Engineer: A leucine sits exposed beside a run of acidic residues on our target, adrenal ferredoxin. The target sequence is MCSEDKITVHFINRDGEKLTAKGKIGDSLLDVVIENNLDIDGFGACEGTLACSTCHLIFEDHIYEKLDAITDEENDMLDLAYGLTDRSRLGCQICLTKSMENMTVRVPDAVADARQSVDVGKNS

The starting helical minibinder is SLREEARREFEELMAEIERVFAELMRENAARLSARGRAKAQRVFEFMLRLTRQRVEKQLELSARRALKFIRRQRRGERRALREMIERVIALQ

Predicted structure:
């Protein structure tokens, strides 16, 4: 009950807009998006489209290296996501710690599929 | 009460998600390897855990918000589960 510390996290949306939010230590990044009503189209809001892993986020290298090891279950779900990178994790599985203060995460392109490749937004 | 209604619909959602997943797994049995079935099961268990966590957090904040979320999940669950299984099949 005494751990009500909040930290600031920045989300780079698909259009390059920086969305800044505060979250409690121990909350997941998905919790942060939902509780702050961040305007990230399709993020966690496609009704648990778990096969596409809509809480997929891309982390800075120095943050990614210090995250807890990915579990087999997260890896199984993450493997199904579109737009995977070497620094991808599921935001629902990453809980805030103090070391994440002011970190920036990027939202992968929701409609661009690197394998299918049209411009971002499908019909830009 | 609205909270009691939300809890009731939440329990119905969980039961429905389990039934739909079981149905889809049976429908796709011939297309899934043993490894693919195990992967789909593990991903499904993550989906259930995530959905439960979201609903319970929203119930603590607002029963009205929780009901909206539950009903939205109910409308899209079959499609989401089907898509997950198709991704597993495609990648196995």
């Amino acid at each position: 009950m005494c751990s009500e510390d909040k930290i600031t996290v920045h989300f780079i949306n698909r259009d390059g807009e920086k969305l800044t939010a505060k979250g409690k230590i121990g909350d997941s990044l998905l919790d942060v998006v939902i509780e702050n009503n961040l305007d990230i189209d399709g993020f966690g809001a496609c009704e648990g489209t778990l096969a596409c892993s809509t809480c997929h986020l891309i982390f800075e290298d120095h943050i990614y290296e210090k995250l807890d090891a990915i579990t087999d279950e997260e890896n199984d779900m993450l493997d199904l996501a579109y737009g995977l990178t070497d620094r991808s994790r599921l935001g629902c599985q990453i809980c805030l710690t103090k070391s994440m203060e002011n970190m920036t995460v990027r939202v992968p392109d929701a409609v661009a599929d690197a394998r299918q490749s049209v411009d971002v937004g499908k019909n830009s | 009460s609205l909270r009691e209604e939300a809890r009731r619909e939440f329990e119905e959602l969980m039961a429905e998600i389990e039934r739909v997943f079981a149905e889809l797994m049976r429908e796709n049995a011939a297309r899934l390897s043993a490894r693919g079935r195990a992967k789909a099961q593990r991903v499904f268990e993550f989906m259930l855990r995530l959905t439960r966590q979201r609903v319970e957090k929203q119930l603590e904040l607002s029963a009205r918000r929780a009901l909206k979320f539950i009903r939205r999940q109910r409308r899209g669950e079959r499609r989401a589960l089907r898509e997950m299984i198709e991704r597993v099949i495609a990648l196995q």

How do they meet?

Analyst: That leucine, target Leu80, lies against binder Val43, Arg87, Val88 and Leu91, while binder lysines and arginines pair with surrounding carboxylates. Every structure and effect on binding here comes from computation, not experiment.

Engineer: Take the start as our reference, with all swaps on the binder. What are Gly76→Glu and Arg87→Asn likely to do to binding?

Analyst: Likely diminish it. Arg87 hydrogen-bonds to target Leu80's backbone and rests against Leu80 and Tyr82. The shorter Asn keeps only the Leu80 packing, and Glu76 finds no lasting partner.

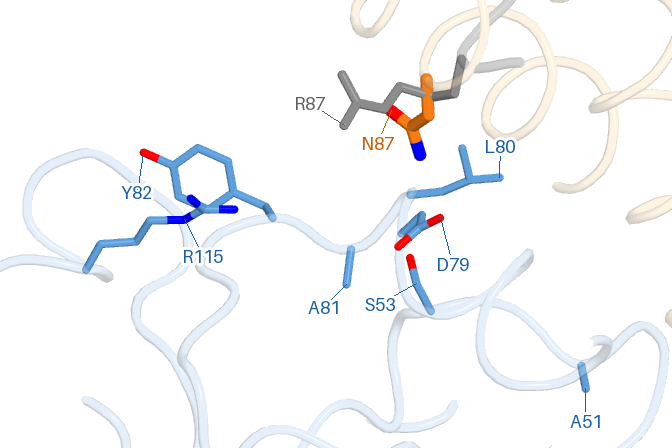
Arg87→Asn near target Leu80 and Tyr82, with the old side chain gray, the new orange and target residues blue. Only one of the repeated predictions is pictured each time, with dashes for its possible hydrogen bonds; a bond that most other predictions lack is treated as absent in the text.

Engineer: Your verdict on Arg54→Thr with Arg87→Tyr: help, hindrance or neither?

Analyst: A predicted hindrance. The binder shifts, and Thr54 meets target Ile34, where Arg54 only grazed Gly48. Tyr87 keeps target Leu80 but loses the hydrogen bond and Tyr82.

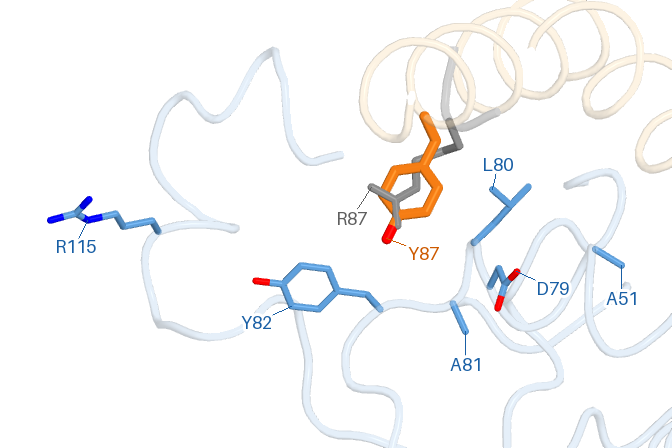
Arg87→Tyr near target Leu80 and Tyr82.

Engineer: After Val43→Met and Glu83→Phe, how well does it bind?

Analyst: Probably far less well, with no trustworthy placement. Val43 nestles against target Asp76, Met77 and Leu80, whereas Glu83 has no regular partner. A longer Met may crowd that spot, though Phe83 could contribute.

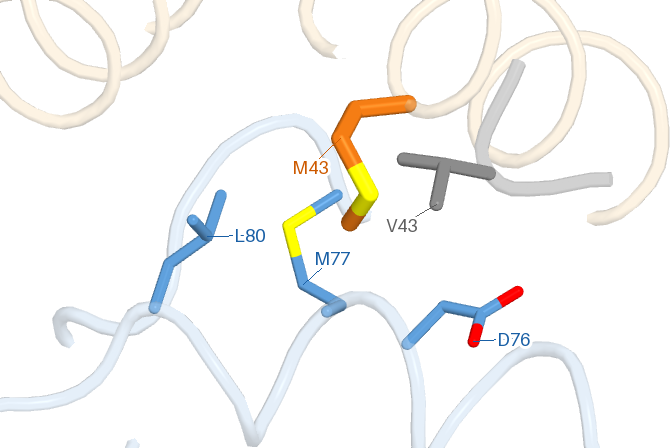
Val43→Met near target Asp76, Met77 and Leu80.

Engineer: Would Arg54→Gln with Arg87→Glu be preferred over the reference?

Analyst: No, the reference is predicted to bind far better, and the variant's pose is uncertain. Two positive charges go and a negative one arrives, which plausibly suits this acidic surface poorly.

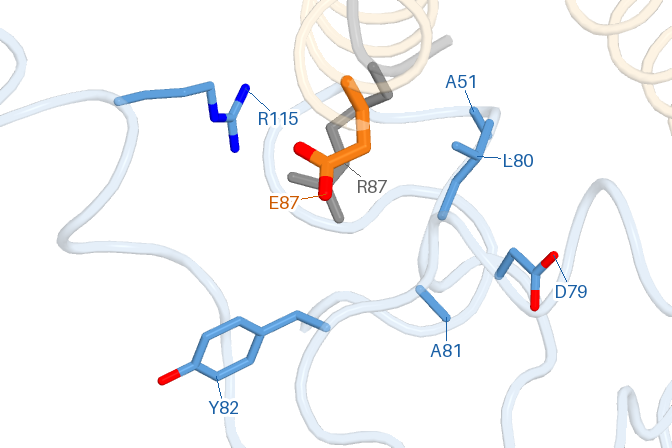
Arg87→Glu near target Asp79, Leu80 and Tyr82.

Engineer: Assume Ala80→Ile and Leu91→Tyr. Is binding predicted to drop?

Analyst: Yes, and the pose becomes unreliable. Ala80 only brushes target Thr49 and Ala51, while Leu91 leans on target Leu80. Either bulkier replacement could be responsible.

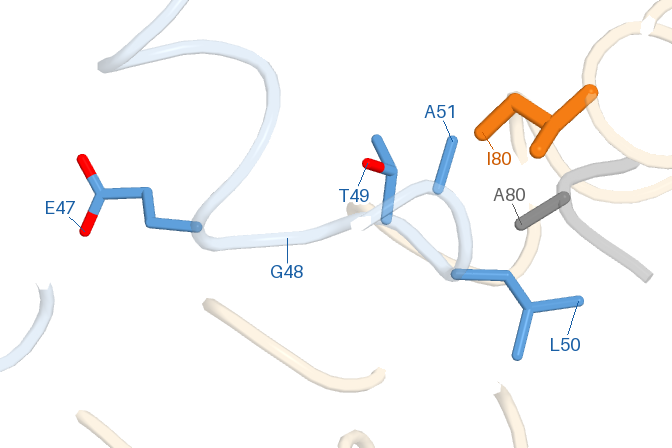
Ala80→Ile near target Thr49, Leu50 and Ala51.

Engineer: What's Ala80→Leu alone likely to do?

Analyst: Likely enhance binding. Leu packs against target Ala51, which Ala hardly reached, so it probably fills spare room beside that loop. This becomes the reference.

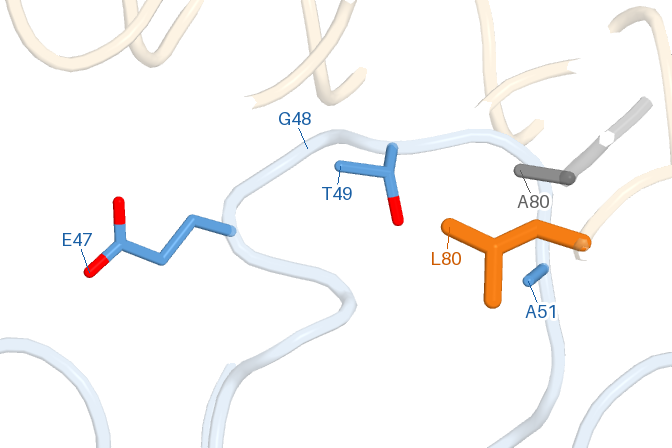
Ala80→Leu near target Thr49 and Ala51.

Engineer: Do Leu81→Met and Glu83→Gln help, hinder or neither?

Analyst: They're predicted to hinder. Leu81 touches target Leu50, and the more flexible Met lets go. Position 83 has no stable contact either way, so the lost nonpolar packing is the likelier cause.

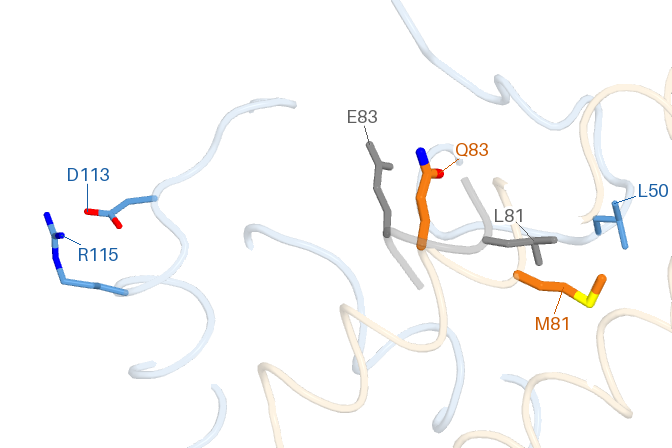
Leu81→Met and Glu83→Gln near target Leu50, Asp113 and Arg115.

Engineer: How does it bind after Met47→Asp and Arg54→Met?

Analyst: Probably much less well. Asp47 keeps target Leu50 and hydrogen-bonds to Ala51's backbone, but loses Met77. Met54 trades this reference's salt bridge with target Asp31 for packing on Leu30. A carboxylate in a greasy patch and a lost charge pair could both be costly.

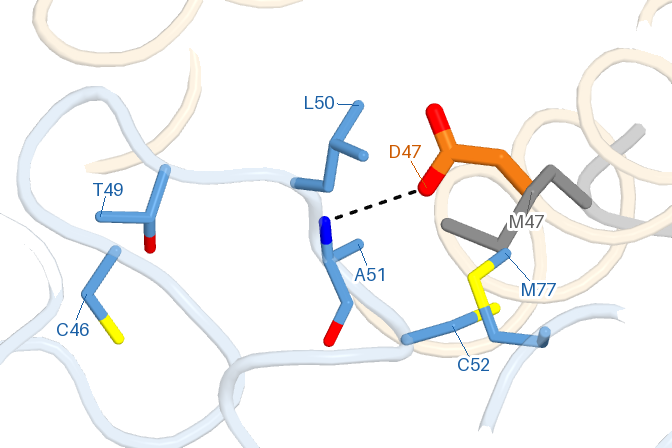
Met47→Asp near target Leu50, Ala51 and Met77.

Engineer: Would Leu80→Ile be preferred over the reference?

Analyst: No, neither is predicted to bind better, so Leu stays. Ile contacts target Cys46 and Leu50 instead of Ala51. That tolerance suggests Tyr91 was the trouble in the earlier pair.

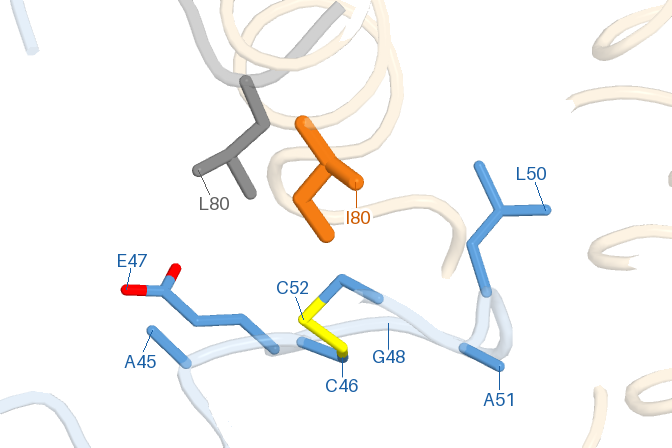
Leu80→Ile near target Cys46, Leu50 and Ala51.

Engineer: Suppose Lys57→Tyr and Gln73→Thr. Does predicted binding fall?

Analyst: Yes, it falls. The pose moves, and neutral Tyr cannot replace Lys57's salt bridge to target Asp31. Thr73 touches target Thr49 just as Gln did, which points toward the missing charge.

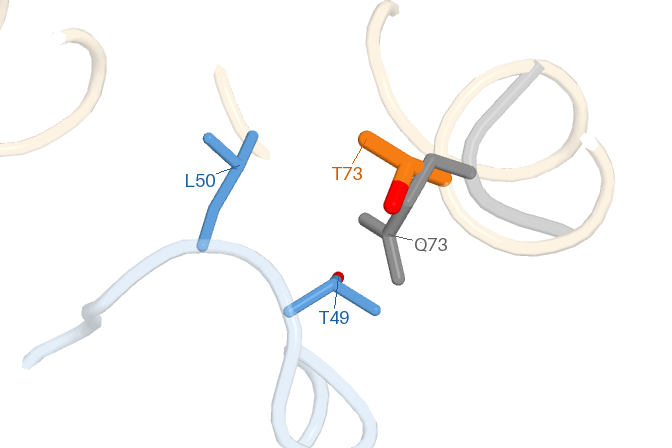
Gln73→Thr near target Thr49 and Leu50, with the old binder laid onto the new pose.

Engineer: What should Lys39→Gln and Leu61→Phe do to binding?

Analyst: Likely diminish it sharply, leaving no dependable pose. Lys39 pairs with target Asp76 and Asp79, and Gln lacks the charge for that. Leu61 has no steady partner, but Phe's share can't be separated.

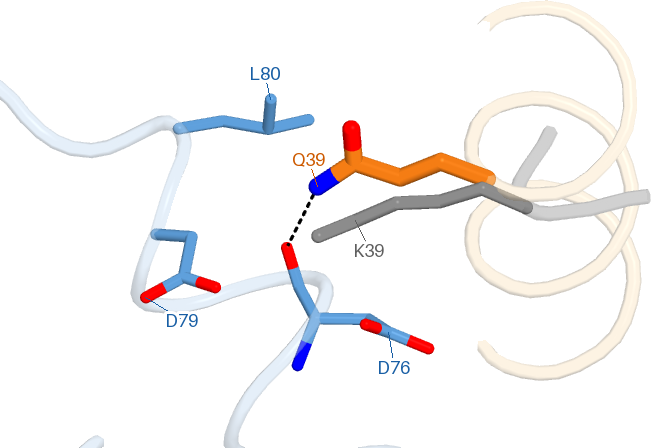
Lys39→Gln near target Asp76 and Asp79.

Engineer: And your verdict on Lys57→Glu with Arg87→Asn?

Analyst: A large predicted hindrance, with the placement in doubt. Glu57 would put a like charge near target Asp31, and Asn is probably too short for Arg87's backbone hydrogen bond.

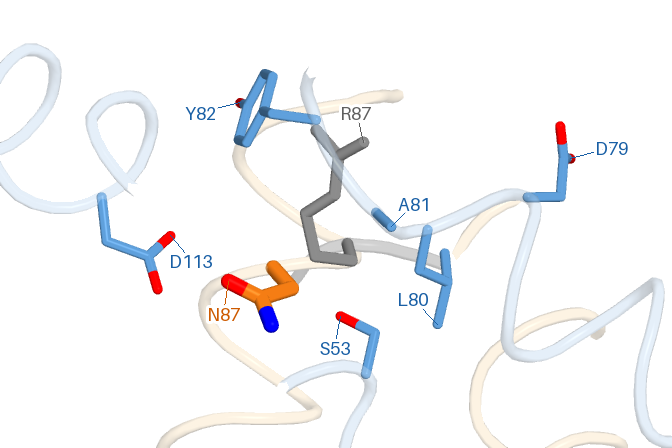
Arg87→Asn near target Asp79, Leu80 and Tyr82.

Engineer: After Arg87→Tyr by itself, how well does it bind?

Analyst: Probably far less well, and no convincing pose emerges. This isolates position 87. A ring apparently cannot replace arginine's long stem and charged, hydrogen-bonding tip at target Leu80 and Tyr82.

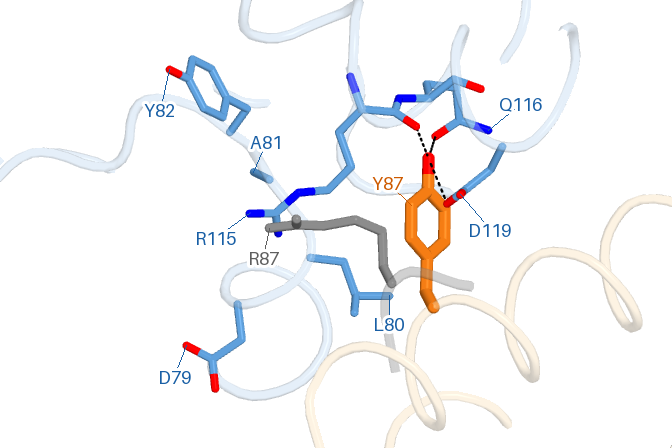
Arg87→Tyr near target Leu80, Ala81 and Tyr82.

Engineer: Would Phe46→Leu with Arg87→Trp beat the reference?

Analyst: No, the reference is expected to bind far better, and this pose is doubtful. Phe46 spreads across target Glu73, Glu74, Met77 and Gln93. Leu would cover less, though losing Arg87 might alone explain the result.

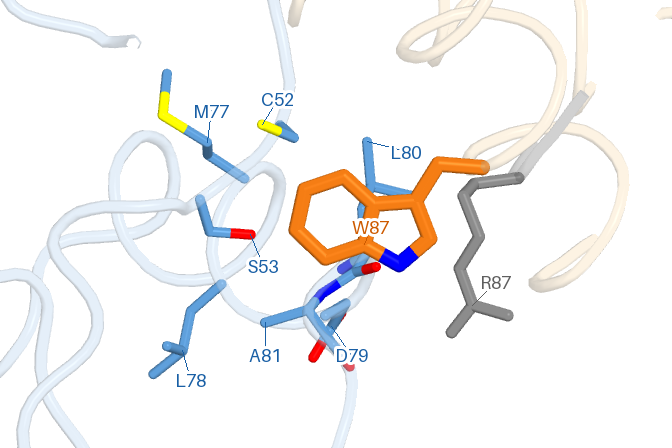
Arg87→Trp near target Asp79 and Leu80, with the variant laid onto the earlier design's pose.

Engineer: With Leu61→Lys and Leu80→His, is binding predicted to drop?

Analyst: No, it's predicted to rise. Lys61 forms a salt bridge with target Glu35, where Leu had no lasting contact, and His80 rests on target Cys46 rather than Ala51. The new charge pair is a plausible reason, but neither swap is isolated. Both enter the reference.

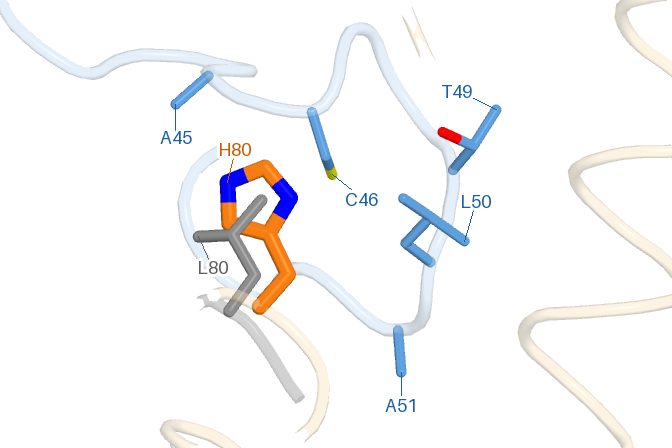
Leu80→His near target Cys46 and Ala51.

Engineer: What are Gln58→Glu and Glu77→Ala likely to do?

Analyst: Likely enhance binding. Position 58 stays out of steady contact, and position 77 only skims target Leu50 before and after. Elsewhere His80 gains target Leu50 and Met47 loses Ala51. These contacts don't clearly explain the gain. Both swaps carry forward.

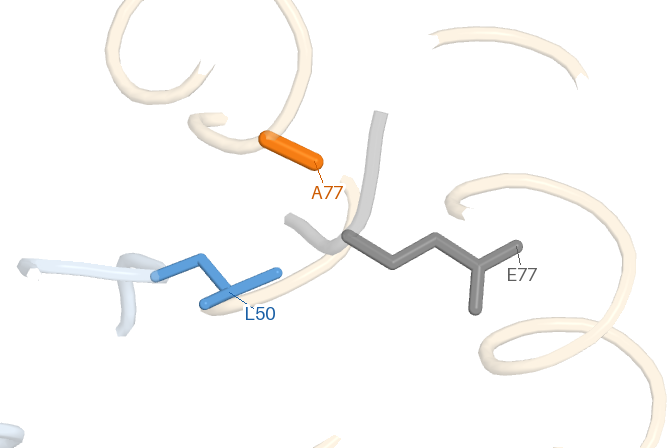
Glu77→Ala near target Leu50.

Engineer: Is Arg79→Ala a help, a hindrance or neither?

Analyst: Neither, by prediction, so Arg stays. Neither side chain engages the target steadily, though binder Arg72 picks up a salt bridge with target Glu47. An unpaired positive charge seems dispensable here.

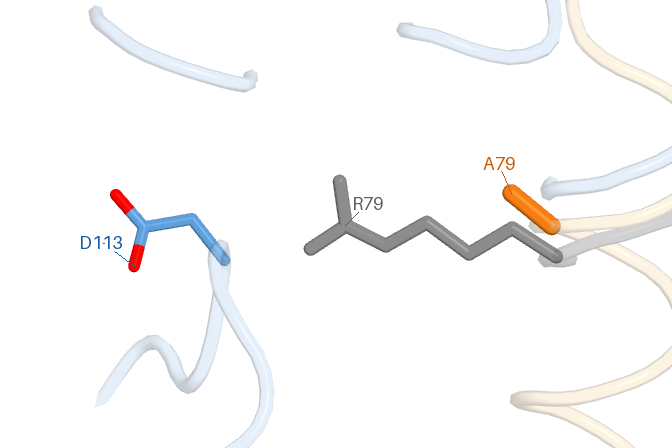
Arg79→Ala near target Asp113.

Engineer: How well does it bind after Arg49→Lys and Ala63→Pro?

Analyst: Probably about as well, and the reference stands. Lys preserves the salt bridge to target Glu73, and position 63 stays off the interface. New contacts elsewhere, including binder Leu50 on target Cys52, bring no evident advantage.

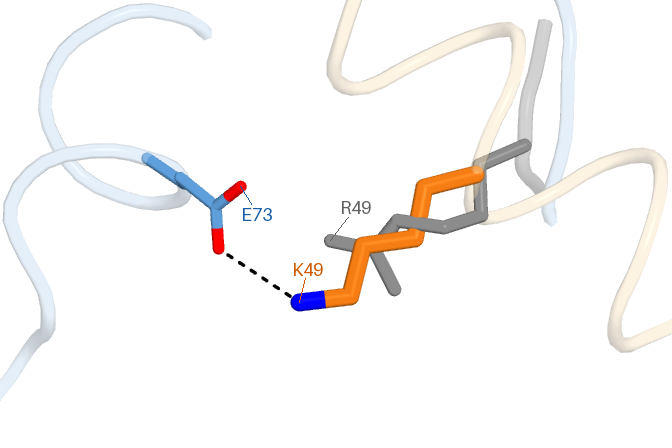
Arg49→Lys near target Glu73.

Engineer: Would Arg79→Phe with Arg87→Lys be preferred?

Analyst: No, the reference is predicted to bind far better. Phe79 finds no partner. Lys87 keeps the charge and target Leu80 packing but loses the backbone hydrogen bond and Tyr82, suggesting charge alone is insufficient.

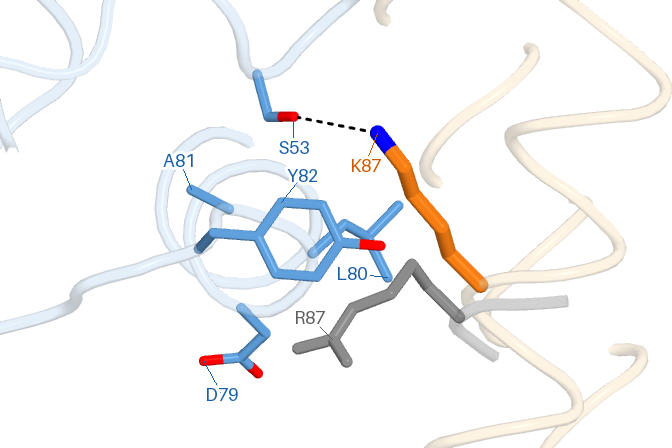
Arg87→Lys near target Leu80 and Tyr82.

Engineer: Which design comes out best overall?

Analyst: The one carrying Gln58→Glu, Leu61→Lys, Glu77→Ala and Ala80→His. It has a confidently modelled interface and is predicted to bind far better than the start. Its sequence is SLREEARREFEELMAEIERVFAELMRENAARLSARGRAKAQRVFEFMLRLTRQRVEKELEKSARRALKFIRRQRRGARRHLREMIERVIALQ

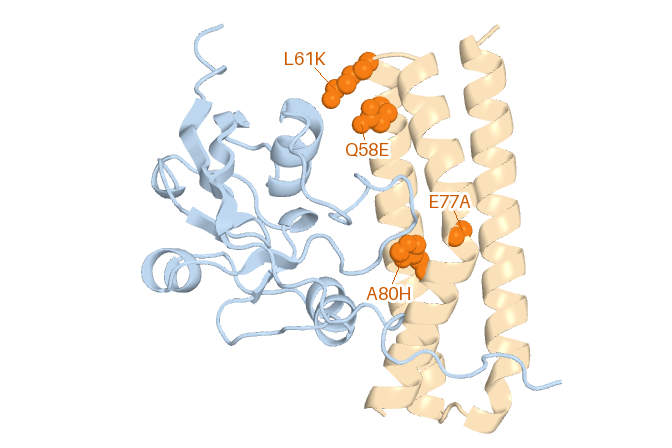
The final complex, target pale blue and binder pale orange, with side chains that differ from the start as orange spheres.

Engineer: So what does this target want from a binder?

Analyst: The predictions favor a nonpolar center ringed by positive charges. Binder Val43, Phe46, Met47, Met84, Val88 and Leu91 cover the patch around target Leu50, Met77 and Leu80. Binder position 80 seems to want more than alanine beside the target's Cys46 to Ala51 loop, with Leu, Ile and His all accommodated.

Around the rim, they favor binder Lys39 and Arg42 facing target Asp79 and Asp76, Arg or Lys at 49 facing Glu73, Arg54 and Lys57 facing Asp31, and Lys61 and Arg65 facing Glu35. Above all they favor keeping Arg87 at target Leu80 and Tyr82, since every variant replacing it fares worse.

They disfavor removing or reversing paired charges, an acid at binder position 47, and extra bulk at 43 or 91, though those lessons come from paired swaps and are less certain.